The starting design was a 119-residue nanobody that sat with its three CDR loops against strands and loops of the bacterial sulfur carrier protein ThiS. All structures and effects described here came from prediction, and no binding was measured.

Target sequence: MSAFFERMRVRYGQQEYEFSERMRVRALLEKLNVLPETVVVVRNEEIVTEDDWLDVEDEVELIRVVSGGFVGV

Starting nanobody: QVQLVESGGGLVQAGGTLKLSCAASGSIEGFIVVAWYRQAPGKQRELVASIIVAYRTYYADSVKGRFTISKDNAENTLYLRMNSLKPEDTAVYYCKAQWIYDGRIYEYWGQGTQVTVSS

A model of the two together, with the target as the first chain:
Amino acid sequence: MSAFFERMRVRYGQQEYEFSERMRVRALLEKLNVLPETVVVVRNEEIVTEDDWLDVEDEVELIRVVSGGFVGV
Amino acid sequence: QVQLVESGGGLVQAGGTLKLSCAASGSIEGFIVVAWYRQAPGKQRELVASIIVAYRTYYADSVKGRFTISKDNAENTLYLRMNSLKPEDTAVYYCKAQWIYDGRIYEYWGQGTQVTVSS
């Protein structure tokens, strides 16, 4: 199986997830039950939006956004 | 609009040190991701180091332990300190910054500064 080494890794705070299929950012957020307005999504060290694709082997982080800025600022 | 301007490149012997600066024409406090990229002749542009503000710093494996990225909000400047330089580090270095406003991503690039490392 050529795809068993191709996994998207997703971090959200202390939680980590892996997916074996490409999907749009909006689909990822739906799977994790995360409201889009509550996070900034970073794919491979670049900010992406709900309409962007996440591919296998991407490194993805969801960073919580609170009133007045990012968590930890 | 924010303009980014790199400086501090030049010719240096292997084992040497350079400090690159990326000056912004406006405030950088709102930027979420700031980064340095490099492009050697005939190669694709590659990520060298990045800061996700107030969250974490990333370094490419090829530069870990040798390079240090930093940001100074008061001076509106991003830095890359490069120690123990190797000929393989020869490239044009670009700074990049991103922020988000009203659901849109704003991305700014500098024009680049040449770093040449002689053996």
């Amino acid at each position: 199986m050529s795809a068993f080494f191709e996994r998207m890794r997703v971090r959200y705070g202390q939680q980590e997830y892996e997916f074996s299929e490409r999907m749009r950012v909006r689909a990822l957020l739906e799977k994790l039950n995360v409201l889009p307005e509550t996070v900034v999504v970073v794919r491979n060290e670049e900010i992406v939006t709900e309409d962007d694709w996440l591919d296998v082997e991407d490194e993805v982080e969801l960073i919580r956004v609170v009133s007045g800025g990012f968590v930890g600022v | 609009q924010v303009q980014l301007v790199e400086s501090g490149g030049g010719l240096v012997q292997a084992g040497g040190t350079l400090k690159l600066s990326c000056a912004a024409s406006g405030s950088i406090e709102g930027f979420i991701v700031v980064a340095w990229y490099r492009q050697a002749p005939g190669k694709q542009r590659e990520l060298v180091a990045s800061i996700i503000v107030a969250y974490r710093t990333y370094y490419a494996d090829s530069v870990k332990g040798r390079f240090t990225i930093s940001k100074d909000n008061a001076e509106n400047t991003l830095y890359l300190r490069m120690n123990s330089l190797k000929p393989e580090d020869t490239a044009v270095y670009y700074c990049k910054a991103q922020w988000i406003y009203d659901g849109r991503i704003y991305e700014y690039w500098g024009q680049g500064t040449q770093v040449t490392v002689s053996s």

Numbering runs sequentially along each chain rather than following an antibody scheme. In CDR1, I32 lay against target V40, I47 and F70. In CDR2, I52 and Y55 covered target I63, S50 hydrogen-bonded to target E45, and R56 formed salt bridges with target E45 and E61. In CDR3, K96 paired with target E46, and Q98 hydrogen-bonded to the backbone of target I47. Each mutant was built on the best design so far, called the template, and compared with it.

When introduced into this binder, Y58W had little effect on predicted binding. Both rings at this CDR2 position rested against target E45, so the larger indole apparently added nothing useful. The template kept Y58.

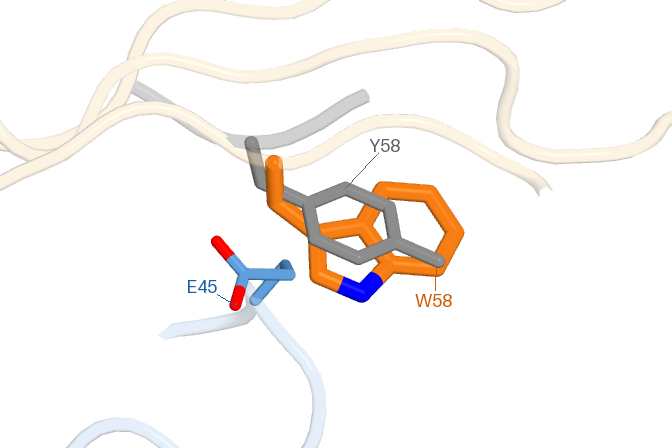
Y58W beside target E45, with the old side chain in gray, the new one in orange and the target in blue. Here and below, any dashes link polar atoms that lie close in one sampled model; the text follows the consensus of the predictions, so the two can differ.

The binder bearing W99T and D102R in CDR3 was predicted to stick far better, and became the template. Position 99 only grazed target I47 before and after, and position 102 had no stable partner. Elsewhere, binder V33 gained target V42, and binder E107 no longer sat near the like-charged target E46. The benefit may have been indirect, and cannot be assigned to either mutation.

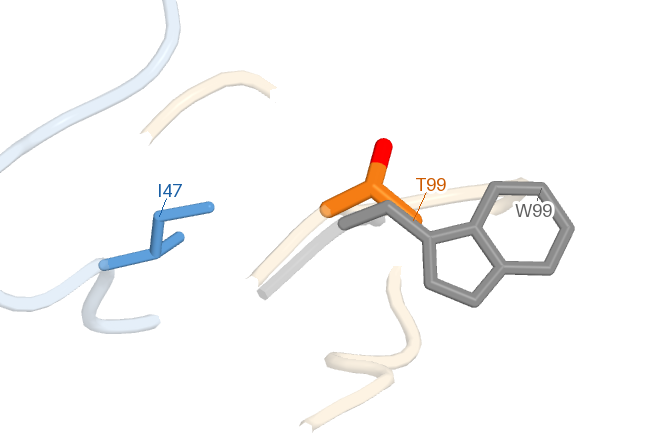
W99T near target I47.

Computed against the template, I100L was negative for binding and was dropped. In CDR3, isoleucine had touched target V40 and I47, whereas leucine reached only I47, and binder V33 lost target V42. The two side chains are equal in size, so shape probably mattered.

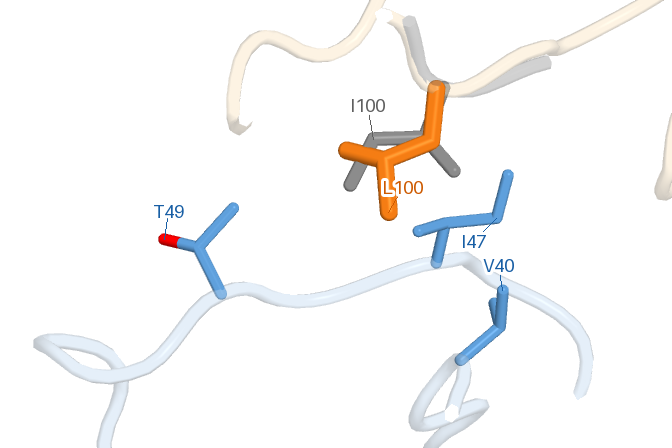
I100L with target V40, I47 and T49.

According to the structural model, I52Y with Y55W greatly decreased binding. In the template, I52 lay against target V42, E61 and I63, while Y55 touched the latter two and hydrogen-bonded to E61. The mutant could not be placed reliably, so crowding in CDR2 is only a plausible explanation.

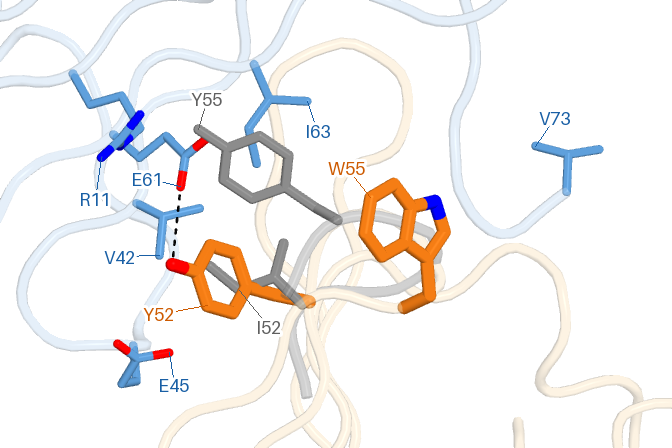
I52Y and Y55W with target R11, V42, E45, E61, I63 and V73.

Introduced together, R56M and I100L severely impaired predicted binding, leaving no dependable pose. Neutral methionine could not replace the salt bridges from R56 to target E45 and E61. Since I100L alone had done less harm, losing that charge probably added to the damage.

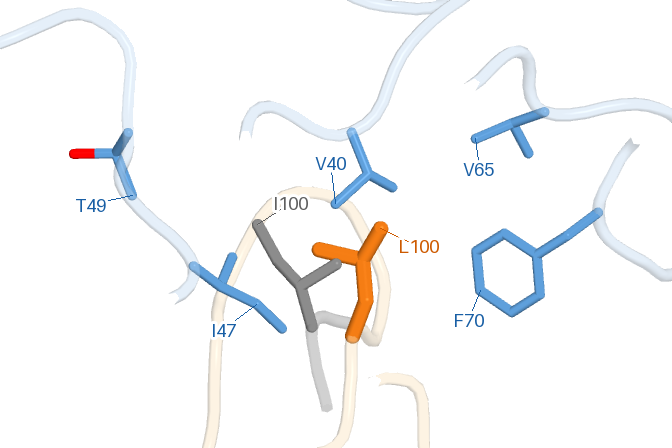
I100L, laid onto the template's pose, with target V40, I47, T49, V65 and F70.

The mutant bearing I52T was expected to stick far better than the template, and replaced it. Of the isoleucine's partners, target V42, E61 and I63, threonine kept only I63. Its neighbors readjusted: binder V53 gained target I63, binder Q98 gained target E46, binder V33 traded target I47 for E45, and binder Y55 stopped packing against target E61 and I63. A smaller, more polar residue may have let CDR2 settle better beside the acidic side chains.

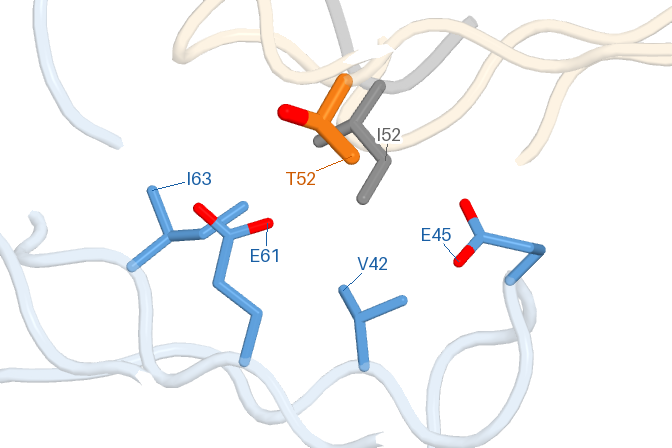
I52T among target V42, E45, E61 and I63.

The computed outcome for G30V was essentially flat, and glycine stayed. This CDR1 position went from brushing target F70 to resting against it, which shows that an added hydrophobic contact need not pay off.

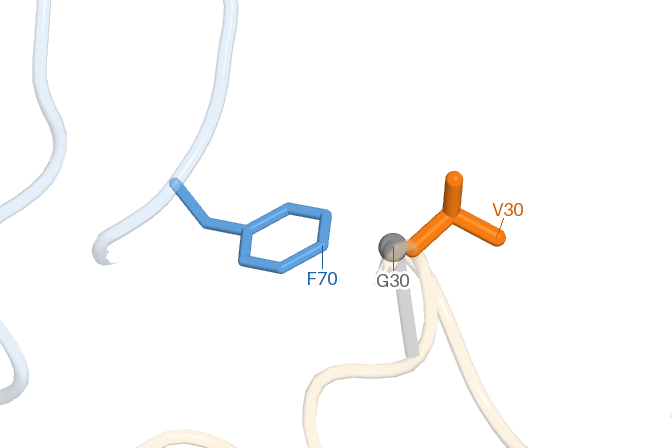
G30V beside target F70.

In the model, V53L with I100Y left binding about the same, and neither was kept. Position 53 still met target I63, and tyrosine covered target V40 and I47 as isoleucine had. A hydrogen bond appeared between binder T52 and target E61, perhaps offsetting one lost between framework Y37 and target E46.

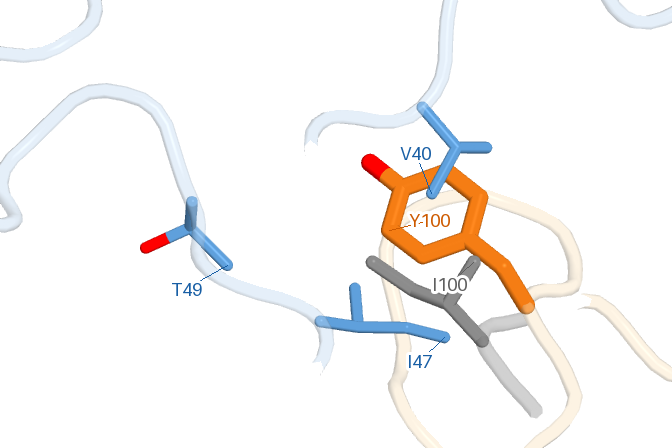
I100Y with target V40, I47 and T49.

When placed in the template, G30I and I100V impaired predicted binding. I30 leaned on target F70, which glycine had only grazed, and V100 retained target V40 and I47. Binder I105 gained target V48, while binder V33 lost target E45. These contacts did not clearly explain the decline.

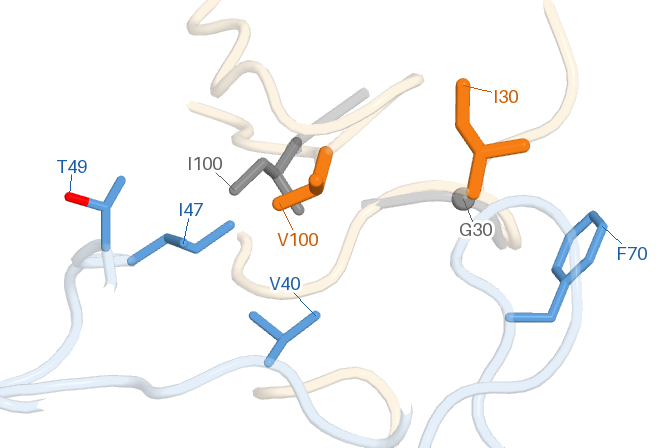
I100V and G30I with target V40, I47, T49 and F70.

The binder carrying T52H and Q98N was predicted to stick far worse than the template, and had no reliable pose. T52 had touched target I63, while Q98 had lain along target E46 and I47 and bonded to the I47 backbone. Histidine may have been too bulky, asparagine too short, or both.

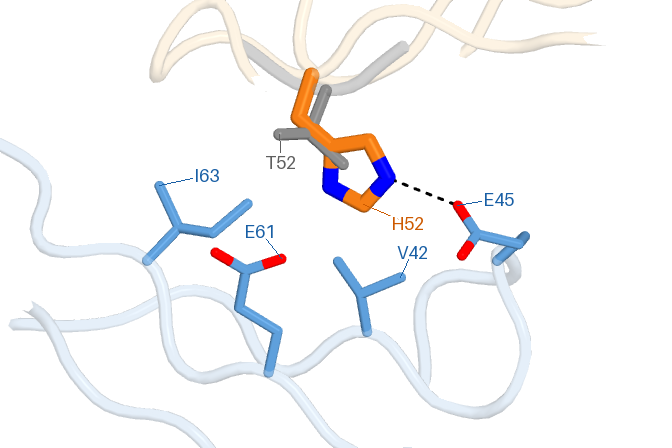
T52H with target V42, E45, E61 and I63.

Relative to the template, R56A with Y58F was computed to be strongly negative for binding. No trustworthy pose emerged. Alanine removed the charge that had paired with target E45 and E61, while phenylalanine removed only a hydroxyl from the ring against E45. The lost charge seemed the likelier cause, although the pair did not isolate it.

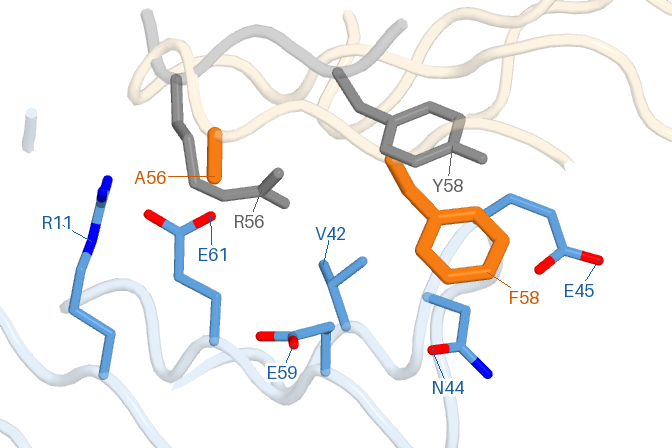
R56A and Y58F with target R11, V42, N44, E45, E59 and E61.

According to the model, S50H with A54Q sharply decreased binding. In CDR2, histidine exchanged the serine's hydrogen bond to target E45 for one to the backbone of target N44. Glutamine pressed on target E61 and I63, which alanine had scarcely reached, and bonded to the backbone of target V71. Meanwhile binder Y37 switched from target E46 to E45, and binder I32 and T52 lost target V40 and I63, respectively. The new contacts apparently cost more valuable ones.

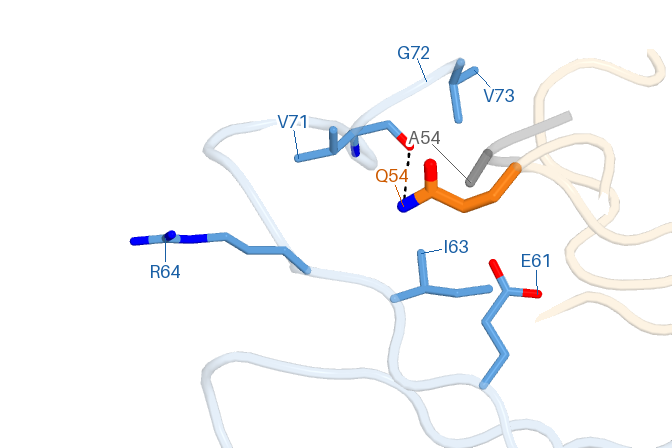
A54Q with target E61, I63, R64, V71, G72 and V73.

Once introduced, V33I and A54I improved predicted binding, and this mutant became the template. I54 lay against target I63, where alanine had made only glancing contact. In CDR1, I33 kept target E45 but not V42. Binder S50 and R56 lost some packing but held their polar interactions. Better hydrophobic cover of target I63 was a reasonable explanation, though neither mutation was tested alone.

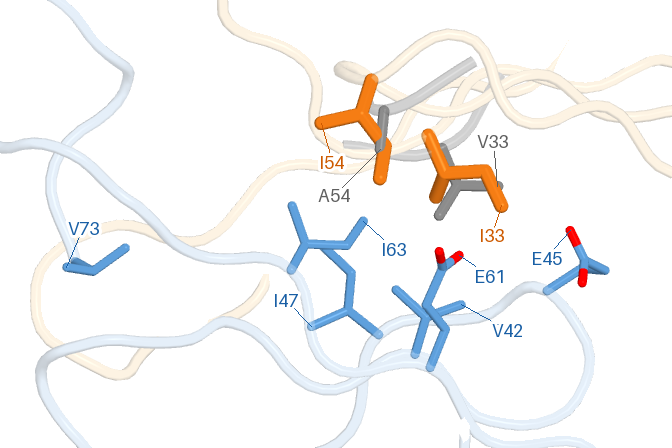
V33I and A54I with target V42, E45, I47, E61, I63 and V73.

The binder bearing Q98D was expected to stick worse than this template. Aspartate still touched target I47 but lost the glutamine's hydrogen bond to its backbone. Target E46 also lost its bonds to binder Y37 and K96, suggesting that a nearby negative charge disturbed that network.

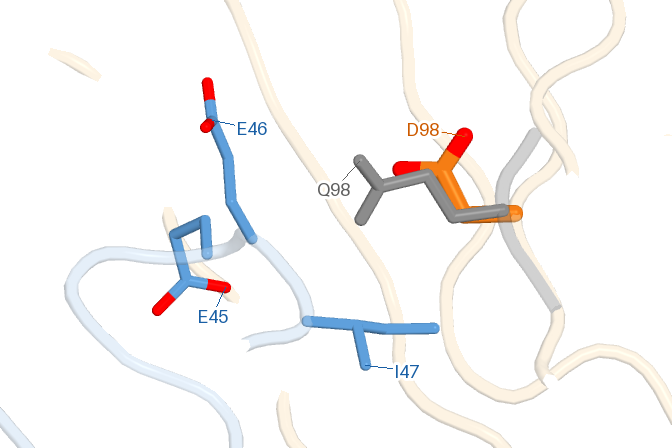
Q98D beside target E45, E46 and I47.

The computed effect of R56A with Y58L was strongly negative for binding. Leucine rested on target E45 as tyrosine had, but alanine hardly reached target E61, and the salt bridges to both glutamates vanished. Binder Y37 also lost its bond to target E46. The arginine's bridges had probably outweighed any repulsion from nearby target R11.

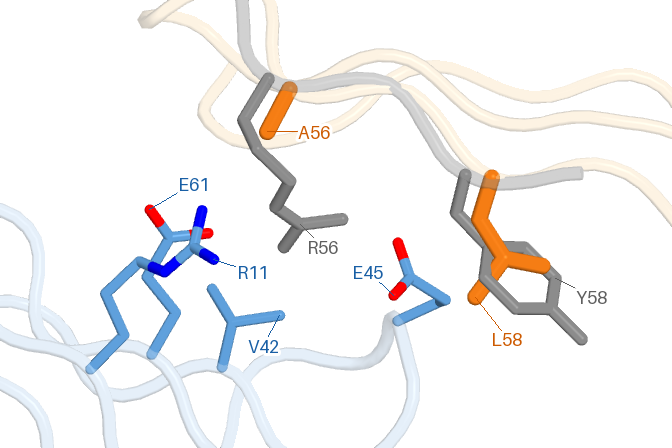
R56A and Y58L with target R11, V42, E45 and E61.

The model indicated that I33F with Y58F greatly decreased binding. Both original residues had lain against target E45, and the mutant could not be positioned with any certainty. Position 58 had earlier tolerated tryptophan, so an oversized ring at 33 was a suspect, but Y58F could not be cleared.

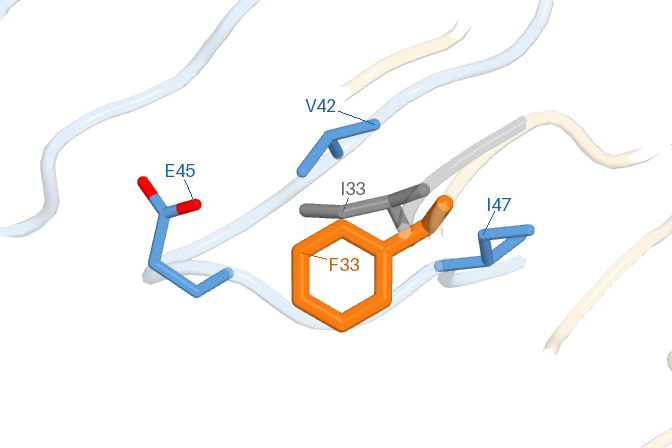
I33F with target V42, E45 and I47.

When combined in the template, I32L and T52Y badly impaired predicted binding. L32 kept target V40 and I47 and added I63 and F70. Y52 extended beyond target I63 to E61 and E45, hydrogen-bonding to the latter, while binder I54 lost target I63. As with the earlier rings at 52, bulk may have unsettled CDR2, although each ring came with another mutation.

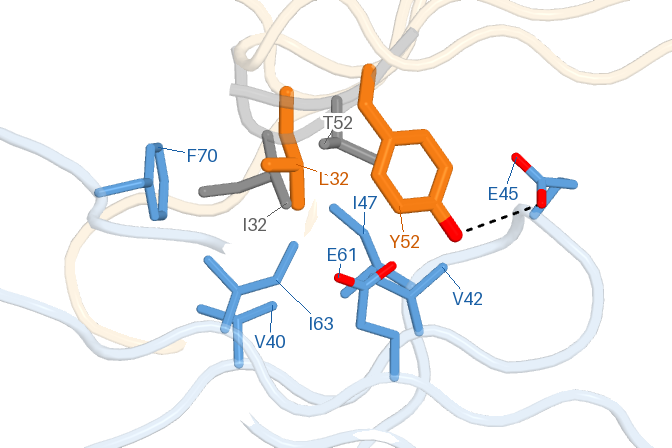
I32L and T52Y with target V40, V42, E45, I47, E61, I63 and F70.

The mutant carrying S50Y and I100Y was predicted to stick far worse than the template. Y100 preserved the contacts with target V40 and I47, but Y50 bonded to the backbone of target N44 instead of to E45. The pose shifted, and binder I32 and T52 lost target V40 and I63, respectively. This echoed the S50H mutant and, with I100Y tolerated in an earlier pair, pointed to bulk at position 50.

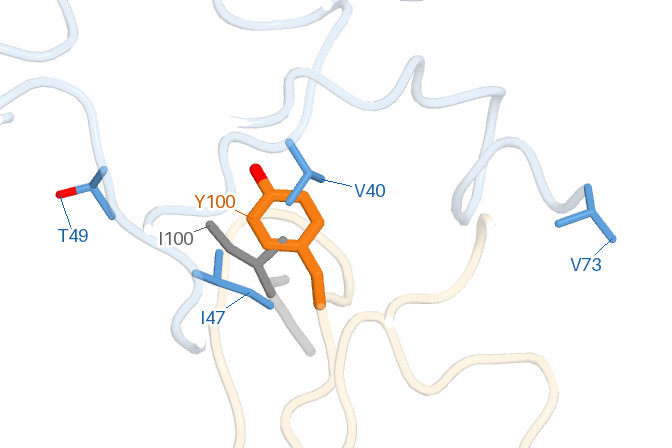
I100Y with target V40, I47, T49 and V73.

Computed against the template, G30I with Y101I was about flat for binding, and neither was adopted. These CDR1 and CDR3 positions had no lasting target contact before or after, which probably explains the indifference.

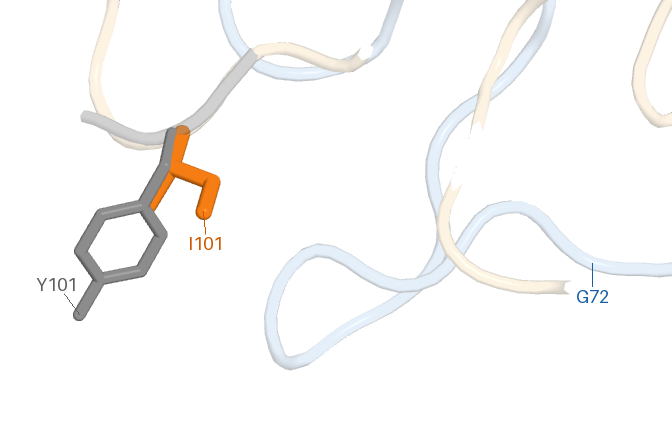
Y101I with target G72.

The best design overall therefore carried V33I, I52T, A54I, W99T and D102R. It was predicted to bind far better than the starting nanobody, with a confidently modelled interface.

Final nanobody: QVQLVESGGGLVQAGGTLKLSCAASGSIEGFIIVAWYRQAPGKQRELVASITVIYRTYYADSVKGRFTISKDNAENTLYLRMNSLKPEDTAVYYCKAQTIYRGRIYEYWGQGTQVTVSS

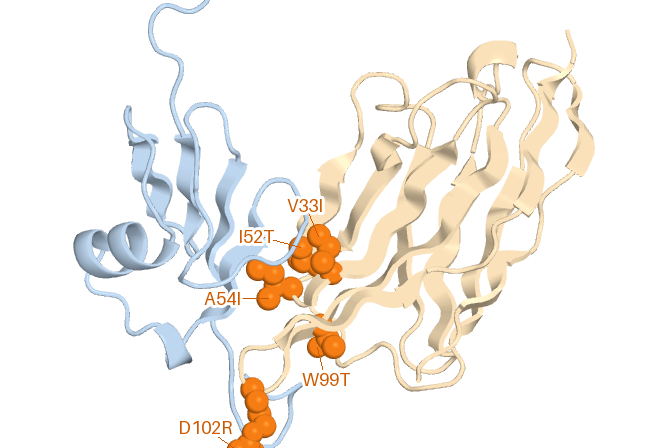
The final complex, with the target in pale blue, the binder in pale orange and the side chains that differ from the start as orange spheres.

For this target, the predictions favor a binder that answers the acidic E45, E46 and E61 with well-placed polar partners. On the binder, these were the positive R56 and K96 and the hydroxyls of S50 and Y37, with a neutral Q98 long enough to reach the target backbone at I47. They also favor hydrophobic cover of target V40 and I47 by binder I32 and I100, and of target I63 by a small T52 beside aliphatic V53 and I54. T99 and R102 are worth keeping as a pair, although their separate roles remained unresolved.

The predictions argue against an acid at binder position 98 or leucine at 100 and, on the evidence of paired mutations, against removing R56 or placing rings at 33, 50 or 52. Extra contacts were a poor guide by themselves: the favored side chains fitted the hydrophobic surface while leaving the salt bridges and key hydrogen bonds in place.